Engineer: The target is a prefoldin subunit from Scarabaeidae.

Target sequence: MNIVDNKIKEYENFLEDVLKKDLREIDIKLNQSVEKYEEWENLQNTIRIWQTLNEKDLKMLVPLGNNINVNATAEDYDKLLVDIGVGCLLEMSFEEALKYSNIRMKVVKKDIDHYRQLAVHVKVKMKLVLLGINELILTK

Starting minibinder sequence: GNEAFADYDLSDDQKEEIVEKVEEANGVGLLISVTLELEDEDEPAYLLIVQSPSGEQTYYVFPKQ

Predicted complex (target, then binder):
């Protein structure tokens, strides 16, 4: 294996063992953040549905377990219990819970944007290494 | 806190259970005063609907004190 072939191998190892590994780790964290954003989006959508269904004498079917269901009539409701983490549960109005969910989604969006920027930087490095490999091959 | 349940006819044990169910789901709970339509008579109760982040809903029934 000559000096140029050894250099090509060194570049290939850097690409596979360092850069591709870094990109996979960033993609994992990005996917986790996107999942958390979607989870909050789902909760927010449910809160909006509950807010629009809040009416006097709402009829509902309540499952009691063991395939037993009972009809129920609901009174007006205006309070939610929201898990805010660290073993804390807060009572919130619909408006407060919607504001809280927006804040949480903005925080997660900052994380998403951060990991996207990191992925771009790694992808640029990968492109430069590939161009370097191609140059070495062409000049061999 | 205790103020979260100030207007509810719930025992301390029921309040602890409600908190536990919402925390276990890592989600949102809606606590509703309902009238259950049983065969012989209607029964007042609280209905707790818990939504997990995955979208799964679970229902719990608590008798009024």
């Amino acid at each position: 294996m000559n000096i140029v072939d050894n250099k090509i191998k060194e570049y290939e190892n850097f690409l596979e063992d360092v850069l591709k590994k870094d990109l996979r780790e960033i993609d994992i964290k990005l996917n986790q953040s996107v999942e958390k954003y979607e989870e909050w989006e789902n909760l927010q959508n449910t809160i909006r549905i509950w807010q629009t269904l809040n009416e006097k004498d709402l009829k509902m079917l309540v499952p009691l377990g063991n395939n037993i269901n009972v009809n129920a009539t609901a009174e007006d409701y205006d309070k939610l219990l929201v898990d805010i983490g660290v073993g804390c549960l807060l009572e919130m109005s619909f408006e407060e819970a919607l504001k809280y969910s927006n804040i949480r989604m903005k925080v997660v969006k900052k994380d998403i944007d951060h990991y996207r920027q990191l992925a771009v930087h790694v992808k640029v490095k990968m492109k430069l290494v590939l161009l370097g490999i191609n140059e070495l091959i062409l000049t061999k | 806190g205790n103020e979260a349940f100030a207007d509810y006819d719930l025992s301390d044990d029921q309040k602890e259970e409600i908190v536990e169910k919402v925390e276990e789901a890592n989600g949102v709970g809606l606590l509703i005063s309902v009238t259950l339509e049983l065969e012989d008579e209607d029964e007042p109760a609280y209905l707790l609907i818990v939504q997990s982040p995955s979208g799964e809903q679970t229902y719990y029934v608590f008798p009024k004190q």

Analyst: All structures and outcomes here are computed, not measured, with each effect coming from a comparison of predicted interfaces.

Engineer: Does the binder swap L36→E show enhanced predicted affinity over the starting design?

Analyst: No, diminished. L36, on the binder's first strand, rests against the target's V70. Glutamate still reaches that valine, but probably makes a poor partner because it brings a charge to a greasy contact. The starting design remains the current lead.

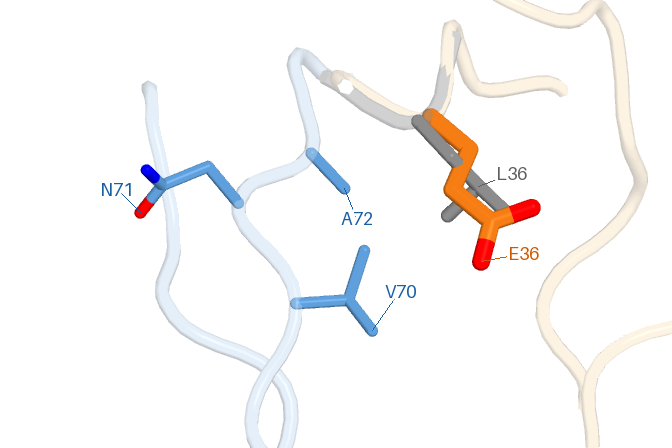
L36→E near target V70, N71 and A72, with the old side chain gray, the new one orange and target residues blue. Dashes in these pictures mark polar contacts in a single prediction; the text counts only contacts that most of the models share.

Engineer: How does the candidate with E39→D fare against the current lead?

Analyst: About equally, in the prediction. Neither glutamate nor the shorter aspartate makes steady contact with the target from this binder loop, so the swap has little to act on. It is not kept.

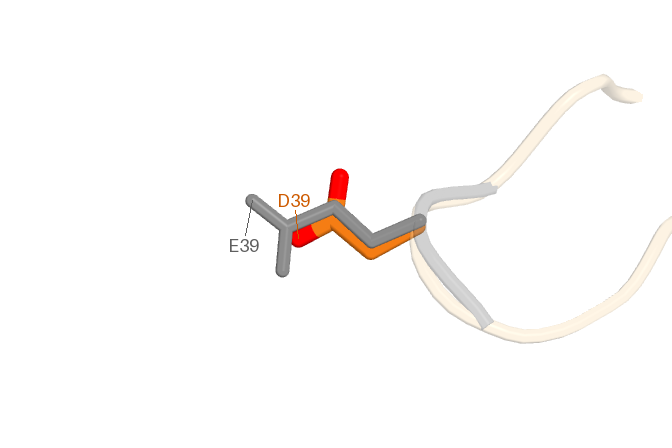
E39→D on the binder, with no target residue close enough to be drawn.

Engineer: Following V34→E, how does the binder compare with the current lead?

Analyst: It is predicted to bind far worse. V34, on the first strand, sits against target A74. With glutamate, the model cannot place the binder with confidence, so there are no new contacts to interpret. Burying a charge at this nonpolar spot is a plausible cause.

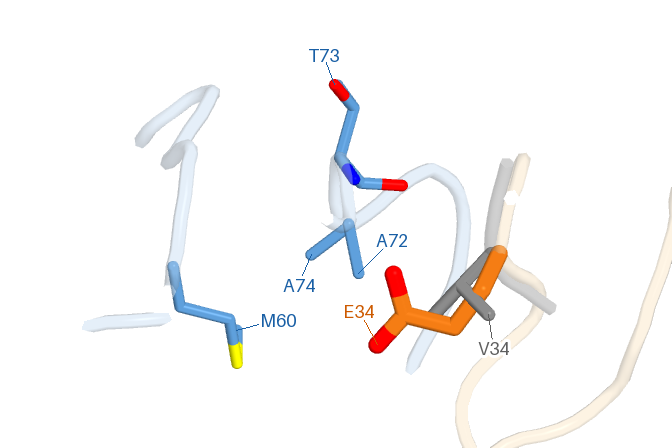
V34→E near target M60, A72, T73 and A74.

Engineer: Would V34→T be expected to raise or lower binding?

Analyst: Lower it, most likely. Threonine has nearly valine's shape, with a hydroxyl replacing one methyl. It makes a hydrogen bond to the backbone of target T73 but loses the contact with A74. Both swaps suggest that this position needs to stay nonpolar, so valine remains.

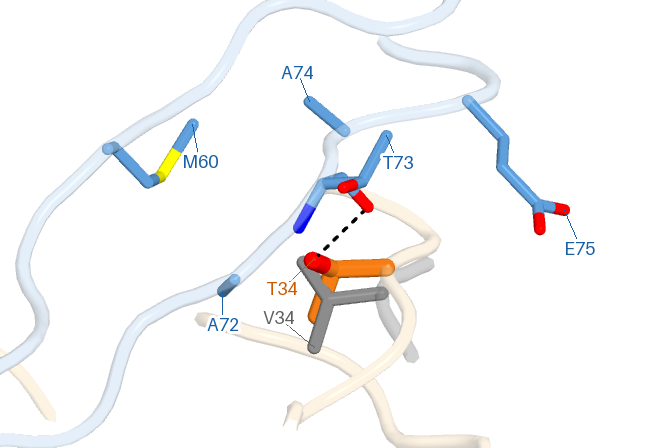
V34→T beside target M60, T73 and A74.

Engineer: Does V61→P improve the predicted affinity?

Analyst: No, it reduces it. V61, on the binder's third strand, only grazes target V62 and L64. Proline settles against L64, and binder Y59 gains contact with V62, but binder I32 loses target A74. Proline lacks a backbone NH and restricts the chain, so it may distort the binder's sheet.

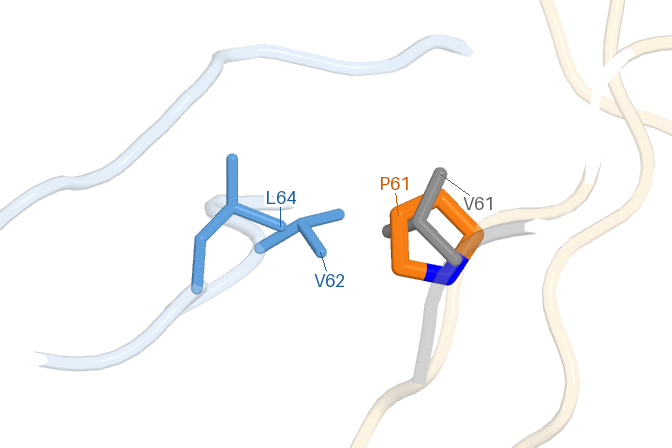
V61→P next to target V62 and L64.

Engineer: How does N26→R fare against the current lead?

Analyst: Far worse, according to the model. N26 lies in the loop before the first strand, just brushing target D83. Arginine might seem a natural partner for that aspartate, yet no reliable bound arrangement emerges. The long side chain may not fit this loop, though there are no contacts to confirm that.

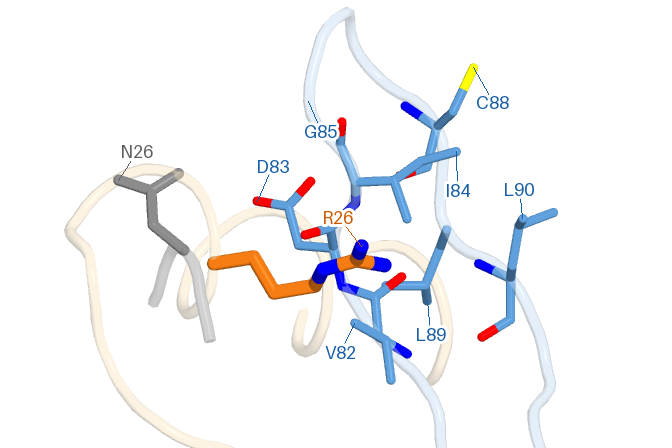
N26→R, laid onto the earlier design's pose, near target V82, D83, C88 and L89.

Engineer: After I32→F, how does binding compare?

Analyst: It is predicted to be worse. I32, on the first strand, touches both A74 and Y77 of the target. Phenylalanine keeps A74 and reaches M60 but gives up Y77, while binder F5 gains a backbone hydrogen bond to target E91. The flat ring seems to fit less well than branched isoleucine, which stays.

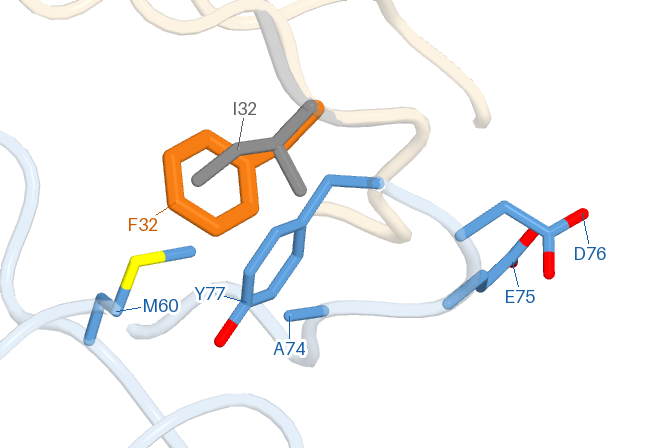
I32→F among target M60, A74 and Y77.

Engineer: Should E23→L raise or lower binding?

Analyst: Raise it, the model suggests. E23, on the binder's first helix, barely reaches the target's D83, G87, C88 and L89. Leucine fits against D83, G87 and L89. It probably helps both by covering nonpolar surface and by removing a negative charge near the aspartate. This candidate becomes the current lead.

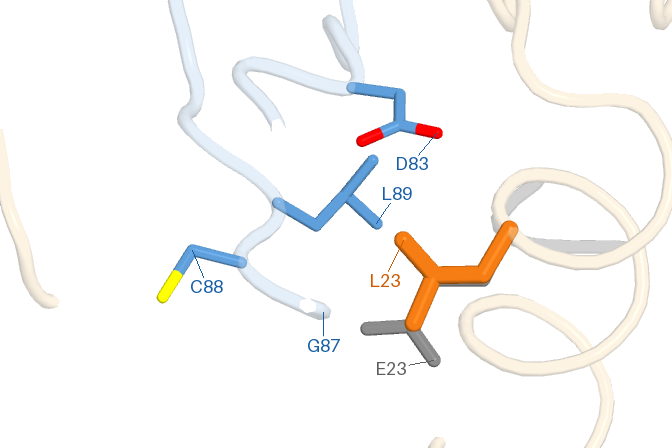
E23→L facing target D83, G87, C88 and L89.

Engineer: Does adding N26→G enhance predicted affinity over the current lead?

Analyst: Yes, it does. Glycine only skims target D83, as asparagine does, so the contacts don't explain the gain. Its flexible backbone may ease the turn into binder G27, which forms a backbone hydrogen bond with D83. That would also fit the poor result with arginine. The current lead now carries L23 and G26.

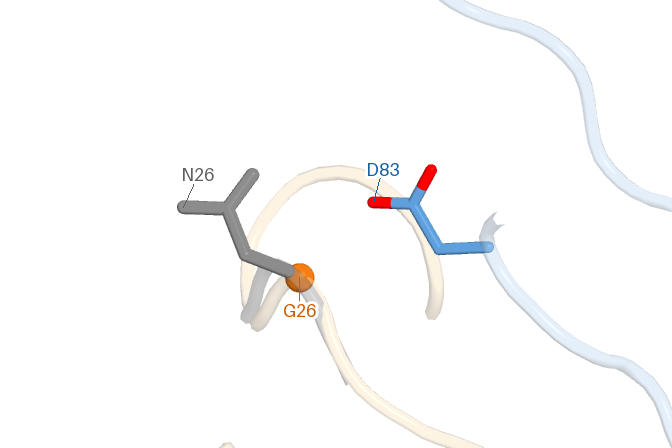
N26→G beside target D83.

Engineer: How does the A4→V candidate fare?

Analyst: About equally, as modelled. In the current lead, A4 in the binder's N-terminal loop hardly meets target E91. Valine makes fuller contact with E91 and also reaches L81, but this extra packing brings no clear benefit. Alanine stays.

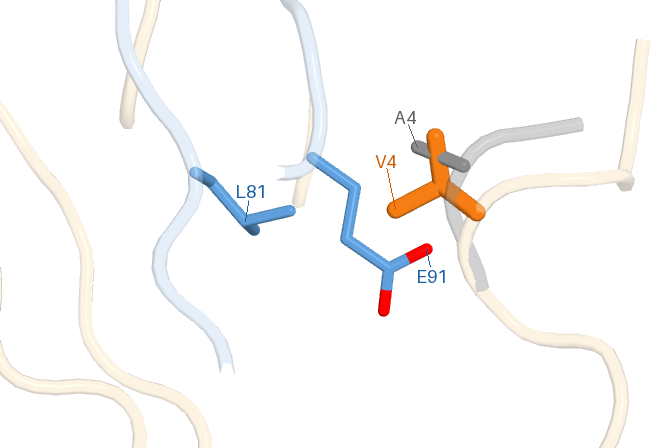
A4→V near target L81 and E91.

Engineer: With V28→Q, how does the binder compare with the current lead?

Analyst: Its predicted binding is far worse. V28, early in the first strand, nestles among target L43, W50 and V82. Glutamine retains only L43. New contacts elsewhere, including a hydrogen bond from binder Y8 to target E91, do not compensate. This hydrophobic pocket probably leaves a polar amide without good partners.

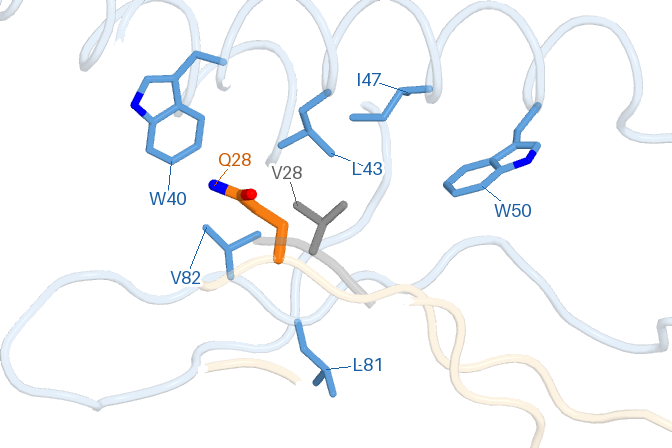
V28→Q among target L43, I47, W50 and V82.

Engineer: Would you expect V19→Q to raise or lower binding?

Analyst: Lower it, most likely. V19, on the first helix, leans on target L89. Glutamine does too, but its amide is presumably a poorer match for a leucine side chain. Elsewhere, binder L47 loses target M60 while binder L30 gains target F94. The swap is dropped.

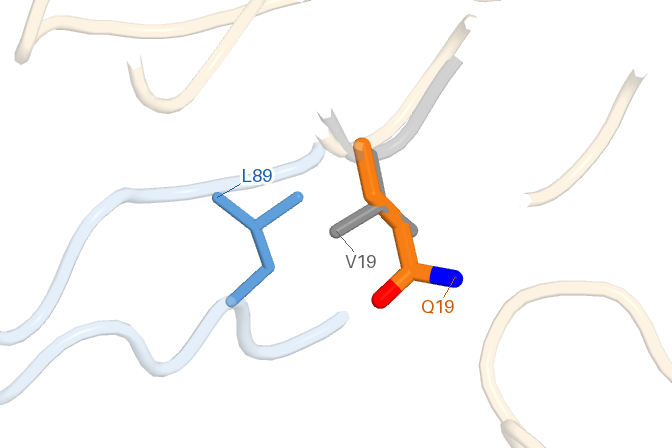
V19→Q next to target L89.

Engineer: Does G29→Y show enhanced predicted affinity?

Analyst: No, it is greatly diminished. G29, on the first strand, forms a backbone hydrogen bond with target L81. Tyrosine keeps that bond and adds side-chain contact with L81, but binder L23 loses its hold on target D83 and L89. The ring may wedge the binder's helix away from the target, where glycine lets it lie close.

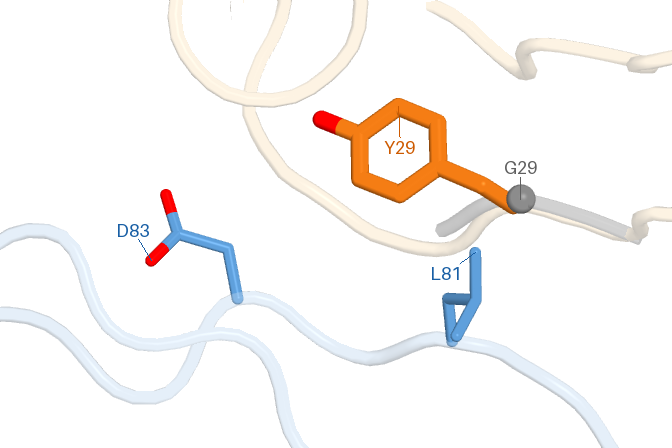
G29→Y beside target L81 and D83.

Engineer: How does V19→N fare against the current lead?

Analyst: Worse, in the prediction. Asparagine touches target L89 just as valine does, with no other contacts changing. Since both a shorter and a longer amide fall behind valine, polarity looks a likelier problem than length.

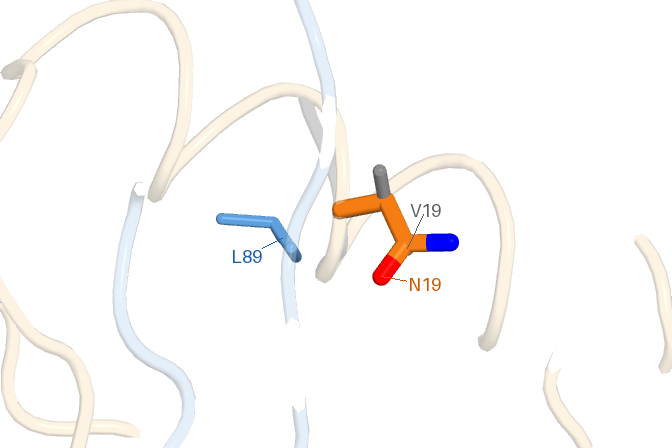
V19→N next to target L89.

Engineer: Following V61→M, how does binding compare?

Analyst: It is predicted to be comparable. Like valine, methionine makes only glancing contact with target V62 and L64. Binder S33 loses a hydrogen bond to target E75 at no evident cost. This tolerance supports the idea that proline's trouble here lies in the backbone. Valine is retained.

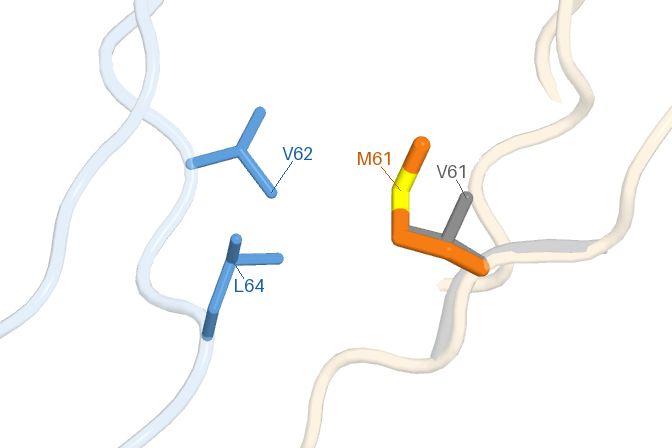
V61→M near target V62 and L64.

Engineer: Would L23→E be expected to raise or lower binding?

Analyst: Lower it, most likely. This restores the original glutamate, now with G26 present. Leucine touches target D83, G87 and L89, whereas glutamate keeps only G87. The reversal shows that leucine's predicted advantage persists with the altered loop, so L23 stays.

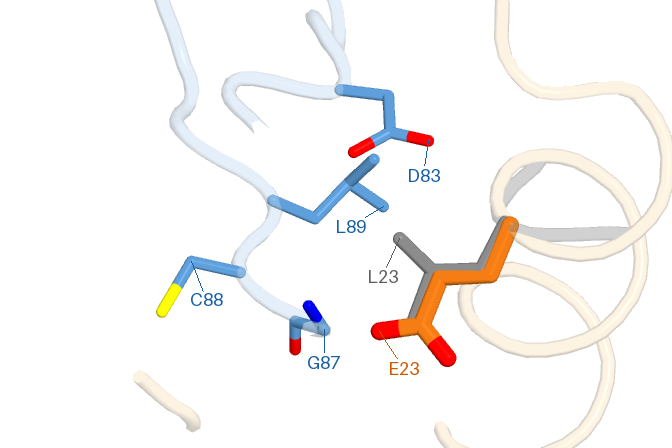
L23→E facing target D83, G87, C88 and L89.

Engineer: Does F5→L enhance predicted affinity over the current lead?

Analyst: Yes, it enhances it. Both side chains reach from the N-terminal loop to target L81. With leucine, binder Y8 hydrogen-bonds to target E91 and binder Q51 gains target W50, while binder L30 loses target L80 and binder S33 loses its hydrogen bond to E75. The smaller side chain may let the loop settle better, though these mixed changes don't isolate a cause. L5 joins L23 and G26 in the current lead.

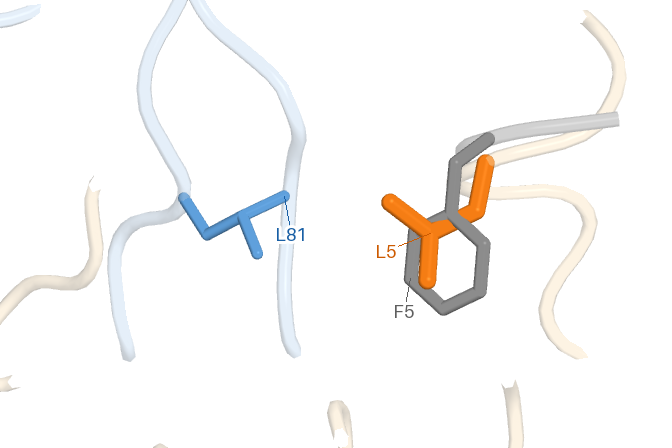
F5→L against target L81.

Engineer: How does I32→F fare in this background?

Analyst: Far worse, as modelled. Phenylalanine again keeps target A74 and loses Y77, this time without reaching M60. Binder L30 regains target L80, but that does not offset the loss. Isoleucine wins in both backgrounds, probably because its shape bridges A74 and Y77.

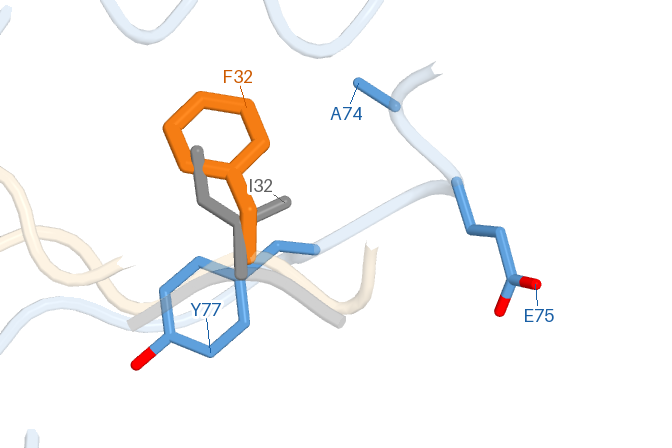
I32→F near target A74, E75 and Y77.

Engineer: Following Q51→Y, how does the binder compare with the current lead?

Analyst: It is predicted to bind far worse. Q51, on the second strand, hydrogen-bonds to target T46 and lies against T46 and W50. Tyrosine adds contact with target N42 and L43, but trades the T46 hydrogen bond for one to the backbone of N42. Losing that bond or crowding the target's helix could outweigh the broader contact. Glutamine stays.

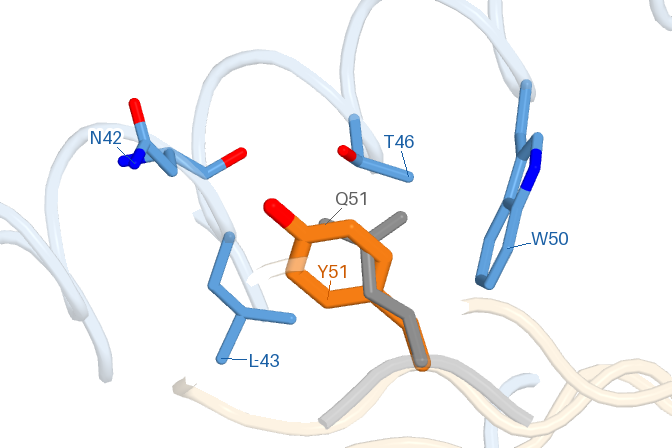
Q51→Y beside target N42, L43, T46 and W50.

Engineer: Which design comes out best overall?

Analyst: The one carrying E23→L, N26→G and F5→L. Its modelled interface is confident, and it is predicted to bind far better than the starting design.

Final sequence: GNEALADYDLSDDQKEEIVEKVLEAGGVGLLISVTLELEDEDEPAYLLIVQSPSGEQTYYVFPKQ

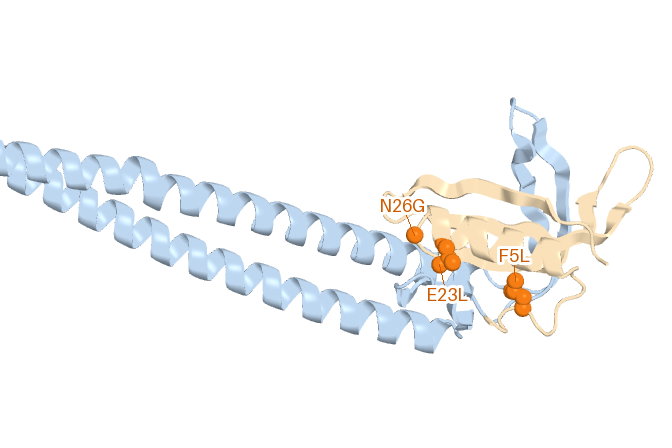
The whole final complex, with the target pale blue, the binder pale orange and the side chains that differ from the start as orange spheres.

Engineer: What does this target want from a binder?

Analyst: The predictions favor a strand that pairs with the target's backbone. Binder G27, G29, S33, T35 and E37 hydrogen-bond to target D83, L81, E75, T73 and N71, respectively, and E37 also forms a salt bridge with target K59. Along that strand, they favor aliphatic side chains: V28 in the pocket around target L43, W50 and V82, I32 across target A74 and Y77, V34 on A74, and L36 on V70.

Beside the strand, the modelled preference is for nonpolar V19 and L23 over target L89, leucine at binder position 5 against target L81, glycine at binder positions 26 and 29, and Q51 for its hydrogen bond to target T46. Binder positions 4, 39 and 61 tolerate modest swaps without gaining from them.

The predictions argue against polar or charged side chains at the nonpolar contacts, aromatic rings at binder positions 29, 32 and 51, arginine at 26 and proline at 61. They favor side chains that match the local shape and polarity over ones that simply touch more of the target.